Biochemist: The target is a DUF1653 domain-containing protein, with this sequence: MSLQRGIYQHYKGNLYQVFSVAKHSETEEELVVYQCLYGDYSTWVRPLEMFTETLKMADGSIVPRFKLIQST

The starting binder is an antibody Fv: VH: EVQLVQSGAEVKKPGASVKVSCKASGYTITKDDHHWVRQAPGQGLEWIGGIFPDLHRTIYRRKFQGRVTMTADTSTSTVYMELSSLRSEDTAVYYCAREENTTEFYWGQGTLVTVSS VL: DVQVTQSPSSLSASVGDRVTITCRSSQSLLLYNGIYFLSWYLHKPGKAPQLLIYEASHRASGVPDRFSGSGSGTDFTLTISSLQPEDFATYYCMQGFYSPYTFGQGTKVEIK

Computed backbone of the complex, before any changes:
Amino acid sequence: MSLQRGIYQHYKGNLYQVFSVAKHSETEEELVVYQCLYGDYSTWVRPLEMFTETLKMADGSIVPRFKLIQST
Amino acid sequence: EVQLVQSGAEVKKPGASVKVSCKASGYTITKDDHHWVRQAPGQGLEWIGGIFPDLHRTIYRRKFQGRVTMTADTSTSTVYMELSSLRSEDTAVYYCAREENTTEFYWGQGTLVTVSS
Amino acid sequence: DVQVTQSPSSLSASVGDRVTITCRSSQSLLLYNGIYFLSWYLHKPGKAPQLLIYEASHRASGVPDRFSGSGSGTDFTLTISSLQPEDFATYYCMQGFYSPYTFGQGTKVEIK
Repeated sequence: MSLQRGIYQHYKGNLYQVFSVAKHSETEEELVVYQCLYGDYSTWVRPLEMFTETLKMADGSIVPRFKLIQST
Repeated sequence: EVQLVQSGAEVKKPGASVKVSCKASGYTITKDDHHWVRQAPGQGLEWIGGIFPDLHRTIYRRKFQGRVTMTADTSTSTVYMELSSLRSEDTAVYYCAREENTTEFYWGQGTLVTVSS
Repeated sequence: DVQVTQSPSSLSASVGDRVTITCRSSQSLLLYNGIYFLSWYLHKPGKAPQLLIYEASHRASGVPDRFSGSGSGTDFTLTISSLQPEDFATYYCMQGFYSPYTFGQGTKVEIK
């Protein structure tokens, strides 16, 4: 499964640059490789399923956990 | 009844560390963001950092990076902030806060930390 | 870092007055689902800050209806429709959108 490379916004506001989806060499789990665009600008991985899920806000609206804001 | 009860006042010398506790009741601490904010004498409110379960991260304001650690102990429903290498400028009232909904902070009573030479 | 600037820094008012405090953010606080990440707090010496308004316009449970919040994008307003004796305090706005979270410098509301 591919994920569009770009700038994503987490539903709590902070911005992240997604670089790619990688596979874990031992488990083959798909991991999104992304960088915080705040703080120490560190790079992280997160399971693709968790990155792409939706969630329900307190007002009942359904939102993506990370929304693509701009392709790169 | 949701409550955040903080540990008591501390007096420390420069160079020491302090660990402030914040015991939560009335909710499960594993889902909500928890923050620490301080107010030095005569100053406004300053965010120090927070624990963000959804991000699986703890995020600190840059000026505190390297000398602050925030943790949570789910078995005792307690969040902690430890600040090391204390300076006189760290004298402040330290508040913990639970964020229930977006920007909806509920605060502990505050903990005075005095750093004196 | 996102700056939030309050106006005025202080004001004097009488019981019964309508009070308006503004908070301006250096960047939009609007999320893609329409939620604004701005809240207002009341703070008295020796007390914990008390939440008044979250998400720019939602009054917290137990907060009297004389308190209201409004605004959009970068400009936000807290209104106290009829000031009461217990409302003399320092008021802070906070943006909780971009890390680090930041507070306005405060607005001290004093008895005239």

Where does it sit?

Structural biologist: It covers the strands and loop from Q9 to L15, reaching Y38, W44, R46 and the region from V63 to K67. All complexes here are modeled, so both structures and binding outcomes are predictions rather than measurements. Antibody residues carry H: or L: for the heavy or light chain, numbered sequentially along each; target residues have no prefix.

Biochemist: What happens with H:D54E, L:I35L and L:F97Y?

Structural biologist: H:D54 hydrogen-bonds to H10 and R46, touches Y11 and forms a salt bridge with R65. L:I35 grazes M57, and L:F97 rests on G13. This design is a poorer predicted binder than its parent, meaning the best design so far. Its pose is uncertain. The longer glutamate may fit the polar network badly, but the substitutions cannot be separated.

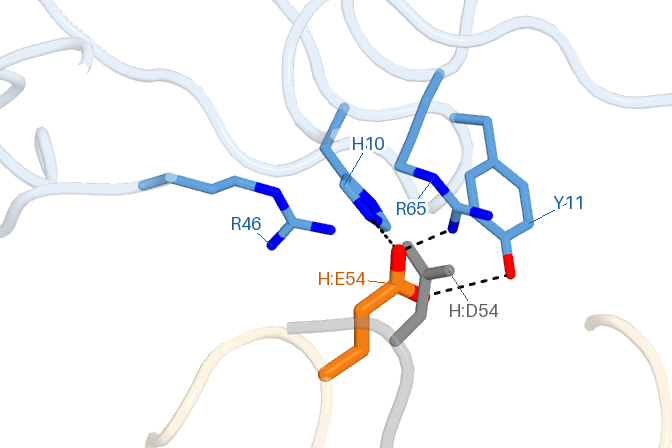
H:D54E near H10, Y11, R46 and R65, with the old side chain gray, the new one orange and target residues blue. Each close-up shows one of several predicted models, with close polar atoms joined by dashes; some don't hold up in repeat predictions, and the text doesn't count them.

Biochemist: And L:N33F alone?

Structural biologist: L:N33 lies against V63. Phenylalanine is expected to reduce affinity. No reliable placement emerges to explain why, though a hydrophobic neighbor evidently does not guarantee a good home for a ring.

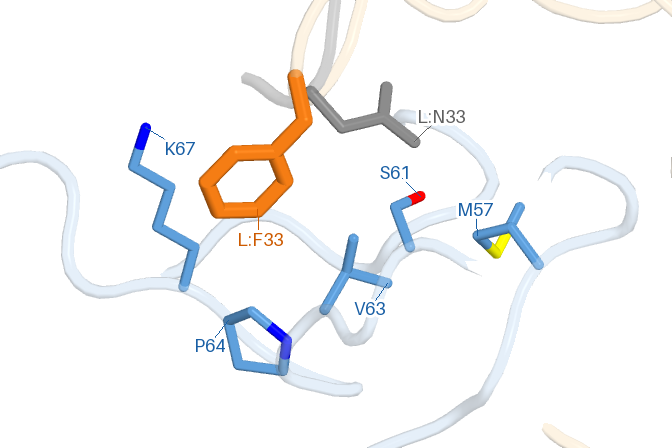
L:N33F beside V63, P64 and K67.

Biochemist: What if H:N101E accompanies L:N33F?

Structural biologist: H:N101 only brushes A58, while L:N33 meets V63. The pair also makes a poorer predicted binder. The H:E101 backbone hydrogen-bonds to Y11, and L:F33 contacts V63, P64 and K67. Elsewhere, salt bridges to K12 and R46 appear, but heavy-chain packing against K12, Y11 and Y38 is lost. Given its result alone, the phenylalanine is the likelier liability.

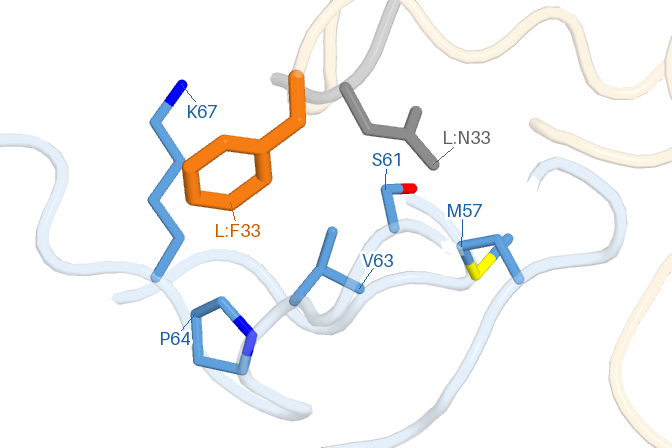
L:N33F with M57, V63, P64 and K67.

Biochemist: How about H:L55F with L:S99P?

Structural biologist: H:L55 touches H10. L:S99 contacts Y38 and hydrogen-bonds to N14 through both backbone and side chain. These substitutions are expected to reduce affinity sharply, and the new contacts are unresolved. Proline has neither a hydroxyl nor a backbone NH, so it may disrupt the bonding to N14; phenylalanine could also crowd H10.

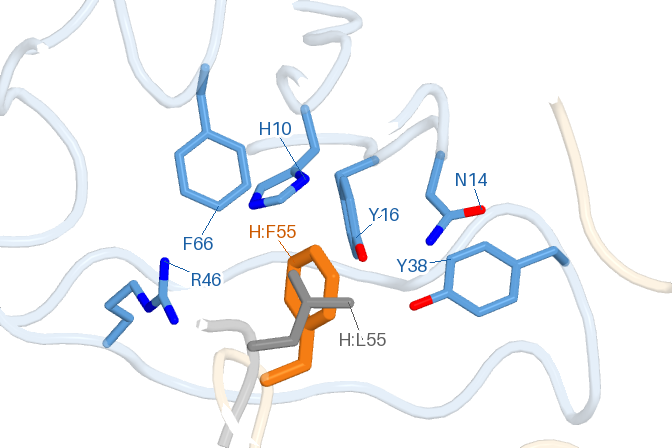
H:L55F among H10, Y16, Y38 and R46.

Biochemist: What about H:D33F, H:R57L and L:Y98N?

Structural biologist: H:D33 forms a salt bridge with K12, H:R57 hydrogen-bonds to Y38 and leans on W44, and L:Y98 covers G13 and L15. The result is a much poorer predicted binder, without a dependable pose. Removing a charge partner, a hydrogen-bond donor and an aromatic surface together probably costs too much.

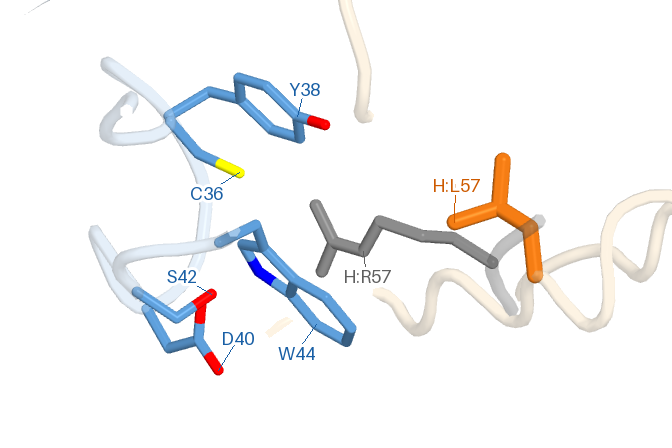
H:R57L overlaid on the parent's pose, near Y38, D40 and W44.

Biochemist: Suppose the substitutions are H:R57Q and L:L31Y.

Structural biologist: H:R57 engages Y38 and W44, and L:L31 sits against Q9 and Y11. This combination is expected to reduce affinity greatly. The geometry is uncertain, but glutamine may lack arginine's reach, or tyrosine may be too bulky for the leucine's place.

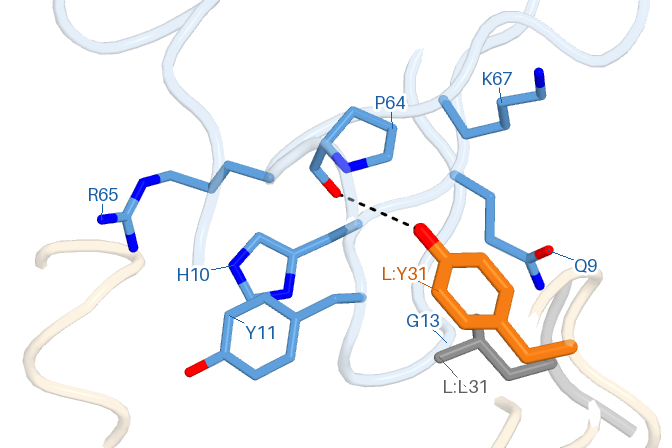
L:L31Y near Q9, H10 and Y11.

Biochemist: What do H:H56Q, H:T102I and L:F97M do?

Structural biologist: H:H56 skims R46 and M50, H:T102 has no consistent contact, and L:F97 rests on G13. Together the substitutions are expected to enhance affinity, and this design becomes the parent. L:M97 keeps the G13 contact and adds a backbone-to-backbone hydrogen bond with N14. H:I102 grazes Y11, K12 and M57, while H:Q56 stays marginal. H:R57 gains a hydrogen bond to Y34, and L:Y32 loses its V63 packing. Flexible methionine may let its loop settle against the strand, although no substitution earns the credit alone.

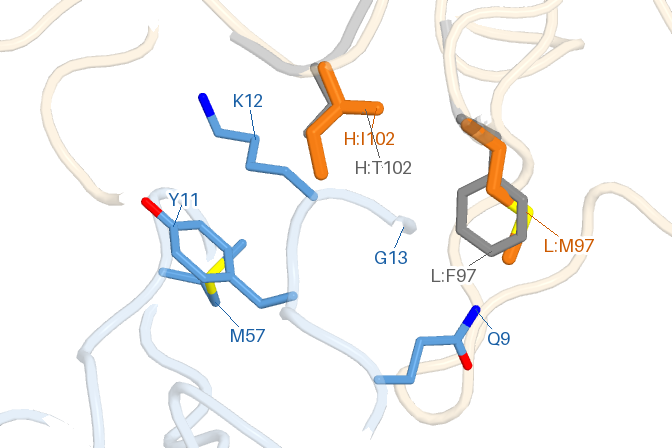
L:F97M and H:T102I with Y11, K12, G13 and M57.

Biochemist: On that parent, what of H:D54W, H:N101W and L:Y98T?

Structural biologist: H:D54 engages H10, Y11, R46 and R65, H:N101 brushes A58, and L:Y98 covers G13 and L15. This is a far poorer predicted binder, with no trustworthy placement. Tryptophan cannot reproduce aspartate's salt bridge, and threonine offers less surface than tyrosine; either could contribute.

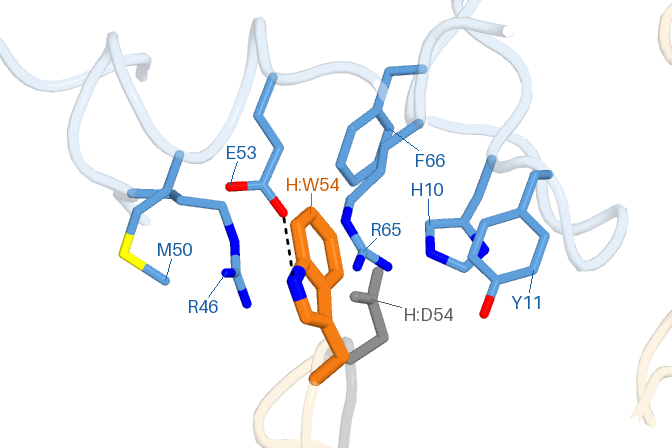
H:D54W amid H10, Y11, R46 and R65.

Biochemist: And L:S99T by itself?

Structural biologist: L:S99 bonds to N14 and touches Y38. Threonine gives a better predicted binder and is carried forward. It preserves the backbone and side-chain bonds to N14, although its Y38 packing and the bond from H:R57 to Y34 disappear. The contacts do not explain the gain; perhaps the branched side chain steadies the loop while retaining the hydroxyl.

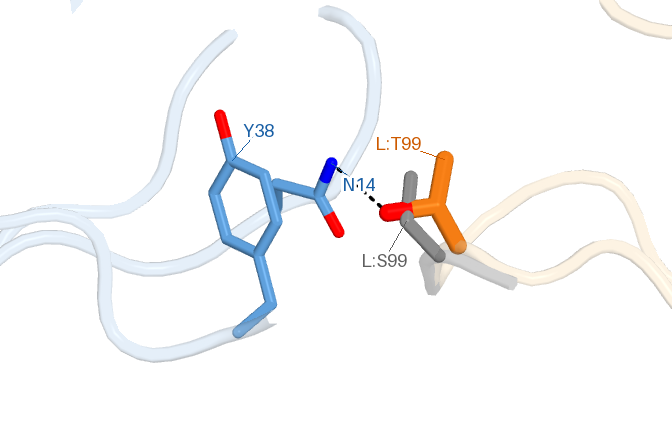
L:S99T beside N14 and Y38.

Biochemist: What follows from H:D33E and L:T99L?

Structural biologist: H:D33 pairs with K12, and L:T99 bonds to N14. The design is expected to reduce affinity substantially. H:E33 keeps the salt bridge, and H:E99 also reaches K12. L:L99 packs against N14 and Y38 and retains the backbone bond, but loses the side-chain bond. The hydroxyl may matter more than added packing, though H:D33E could share the blame.

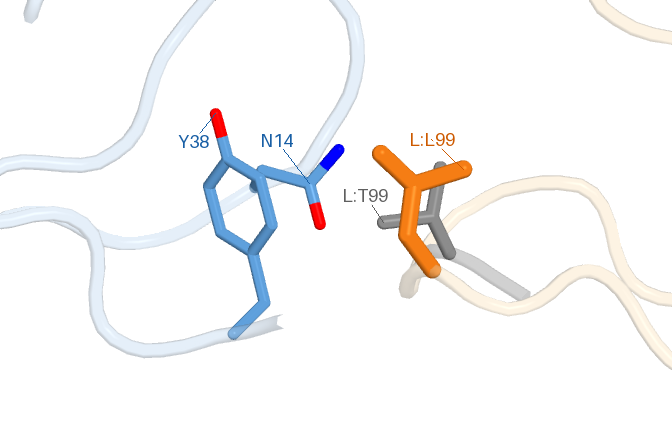
L:T99L beside N14 and Y38.

Biochemist: And L:T99L with H:D54N and H:L55V?

Structural biologist: L:T99 bonds to N14, H:D54 holds its polar network including R65, and H:L55 touches H10 and Y16. A much poorer predicted binder results, and its pose is unclear. The hydroxyl is missing again, asparagine lacks the charge that complements R65, and valine has less reach, all plausible costs.

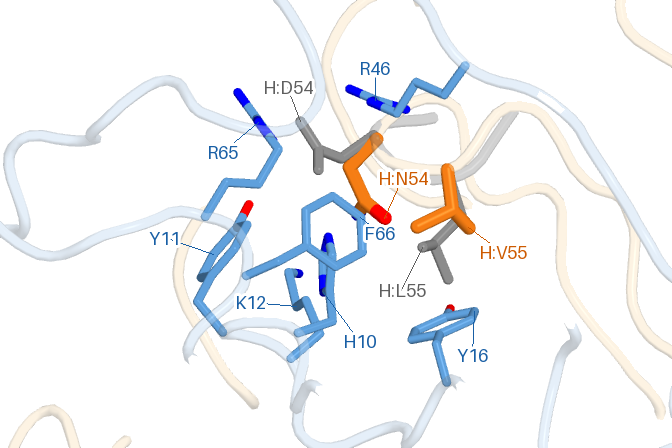
H:D54N and H:L55V near H10, Y16, R46 and R65.

Biochemist: How do H:Q56H and L:F37L fare?

Structural biologist: In this parent H:Q56 has no stable contact, and L:F37 lies against K12. The pair is expected to enhance affinity, making a new parent with the original histidine restored. H:H56 skims R46 and M50, and L:L37 only grazes K12 and G13, but H:I102 now packs against Y11, K12 and M57. L:Y32 loses hydrogen bonds to the Q9 and Y11 backbones, and L:N33 loses its V63 packing. The smaller leucine may make room for H:I102, though its effect is not isolated.

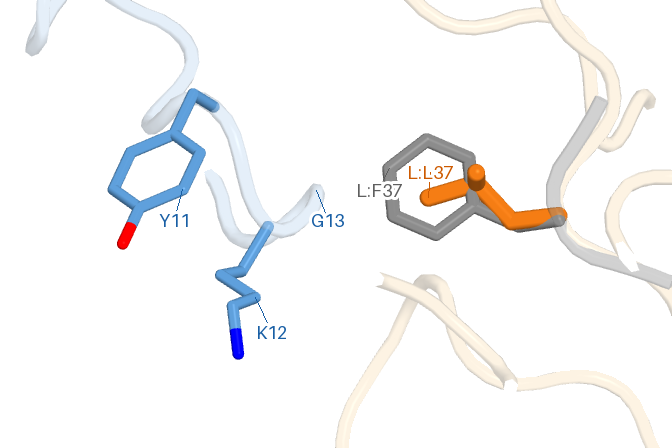
L:F37L with Y11, K12 and G13.

Biochemist: What about L:L31H, L:L37W and L:Y98W?

Structural biologist: L:L31 contacts Q9 and Y11, L:L37 grazes K12 and G13, and L:Y98 covers G13 and L15. The design is a poorer predicted binder. L:H31 keeps its packing and adds bonds to the H10 and Y11 backbones, while L:W37 makes little contact. L:W98 lies on N14 and L15, and neither it nor L:M97 packs against G13 now. The larger rings may spoil the close fit over that glycine.

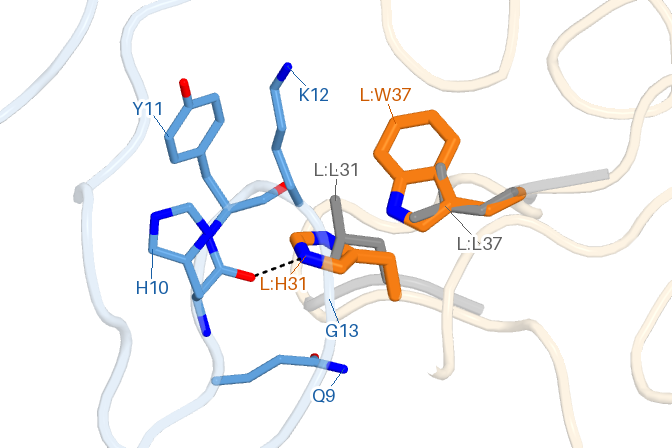
L:L31H and L:L37W along Q9 through G13.

Biochemist: What is predicted for H:D54S with L:Y32M?

Structural biologist: H:D54 engages H10, Y11, R46 and R65. L:Y32 spreads across Q9, Y11, V63, P64 and K67, hydrogen-bonding to Q9 and P64. Replacing both is expected to reduce affinity markedly. H:S54 makes only a backbone bond to H10, and L:M32 merely touches Y11, P64 and K67. New salt bridges from H:R57 to D40 and H:E99 to K12 apparently cannot make up for the diminished networks.

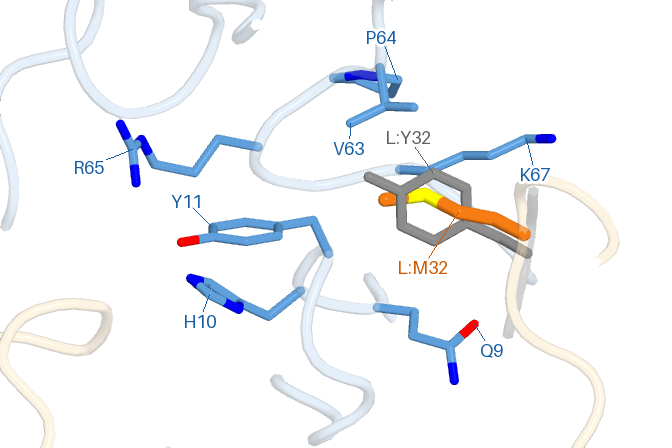
L:Y32M among Q9, Y11, V63, P64 and K67.

Biochemist: And H:L55D with L:M97Y?

Structural biologist: H:L55 rests against H10 and Y16; L:M97 touches G13 and bonds to the N14 backbone. This yields a poorer predicted binder. H:D55 hydrogen-bonds to H10 and Y16, L:Y97 trades methionine's contacts for a bond to Q9, and L:Y98 shifts from G13 toward N14 and Y38. Burying a charge or losing the backbone pairing may outweigh the new bonds.

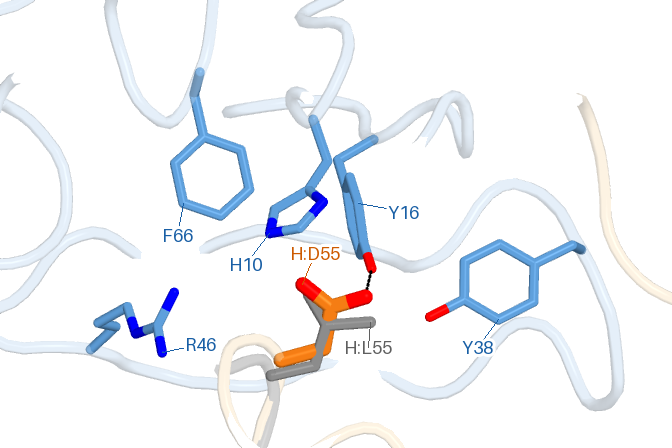
H:L55D near H10, Y16 and R46.

Biochemist: What does H:L55I do alone?

Structural biologist: The leucine contacts H10 and Y16. Isoleucine leaves predicted affinity about the same, so the parent stays. H:I55 packs only against H10, H:R57 exchanges its Y38 bond for a salt bridge with D40, and H:D33 gains packing against K12. These shifts may balance out.

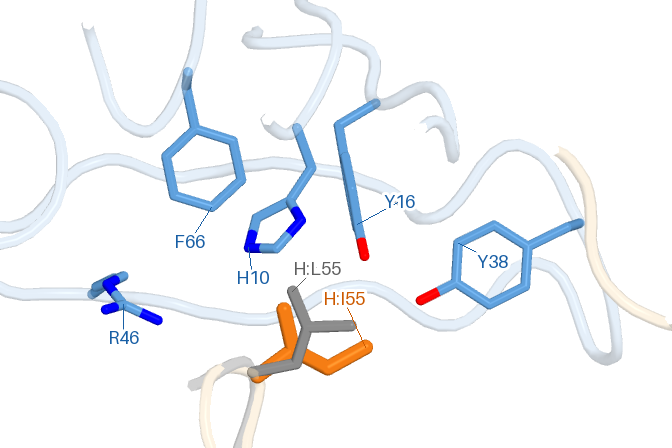
H:L55I near H10, Y16 and Y38.

Biochemist: How about L:H58Y?

Structural biologist: L:H58 has no persistent contact with the target. Predicted affinity is essentially unchanged, and the substitution is not kept. Tyrosine also stays clear of the target, which probably explains the indifference.

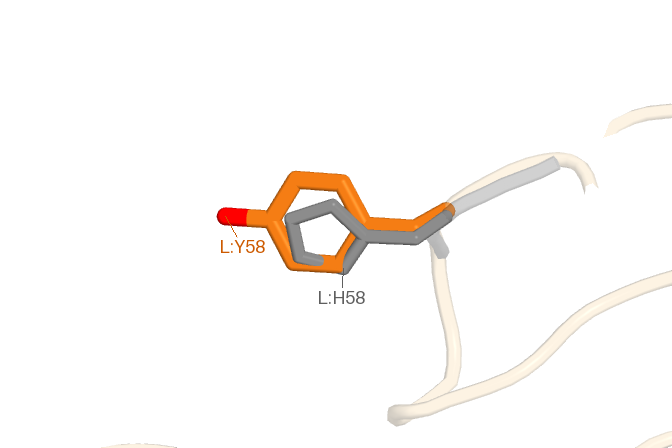
L:H58Y, with no target residue close enough to draw.

Biochemist: And H:N101E on its own?

Structural biologist: H:N101 brushes A58. The design is a comparable predicted binder, and the parent stands. Glutamate likewise just grazes A58, apparently finding no partner for its charge. That fits L:N33F being the liability in their earlier pairing, although the parent differs.

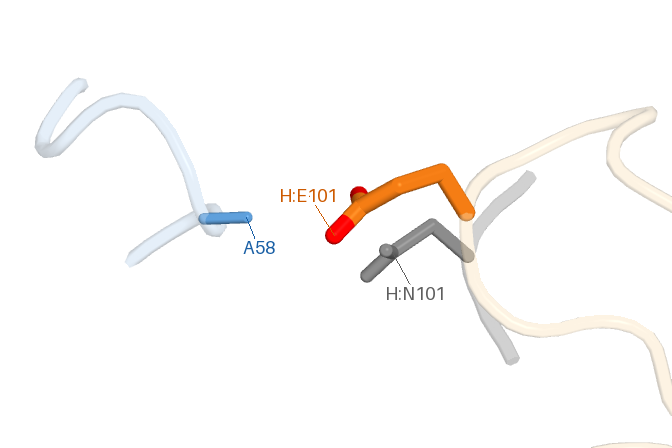
H:N101E beside A58.

Biochemist: Which design comes out best overall?

Structural biologist: The one carrying H:T102I, L:F37L, L:F97M and L:S99T. It is a far better predicted binder than the start, with a confidently modeled interface. Its sequence is: VH: EVQLVQSGAEVKKPGASVKVSCKASGYTITKDDHHWVRQAPGQGLEWIGGIFPDLHRTIYRRKFQGRVTMTADTSTSTVYMELSSLRSEDTAVYYCAREENITEFYWGQGTLVTVSS VL: DVQVTQSPSSLSASVGDRVTITCRSSQSLLLYNGIYLLSWYLHKPGKAPQLLIYEASHRASGVPDRFSGSGSGTDFTLTISSLQPEDFATYYCMQGMYTPYTFGQGTKVEIK

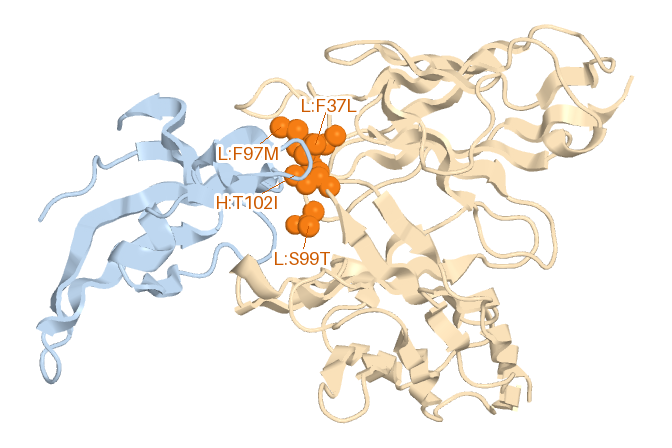
The whole final complex, with the target pale blue, the binder pale orange and side chains that differ from the start as orange spheres.

Biochemist: So what does this target want from a binder?

Structural biologist: The predictions favor short acidic side chains facing its basic residues: H:D33 at K12, and H:D54 at R65, where it also bonds to H10 and R46. Around them they favor aliphatic packing, with leucine or isoleucine at H:55 against H10, H:I102 against Y11, K12 and M57, and L:L31 against Q9 and Y11. L:Y32 supplies a ring and hydrogen bonding near P64, while H:R57 and H:I59 cover the patch formed by Y38 and W44.

Along G13 to L15, the favored arrangement is flexible L:M97, aromatic L:Y98 and a small hydroxyl-bearing residue at L:99, preferably threonine, to bond with N14. A modest leucine at L:37 accompanies the best fit near K12.

The predictions disfavor phenylalanine at L:33. They also disfavor designs that replace H:D54, H:R57 or L:Y98, remove the L:99 hydroxyl, or put rings at L:31, though that evidence comes from combined substitutions. Extra bulk or hydrogen bonds alone do not ensure higher predicted affinity; the gains come with modest changes of shape that preserve the central polar contacts.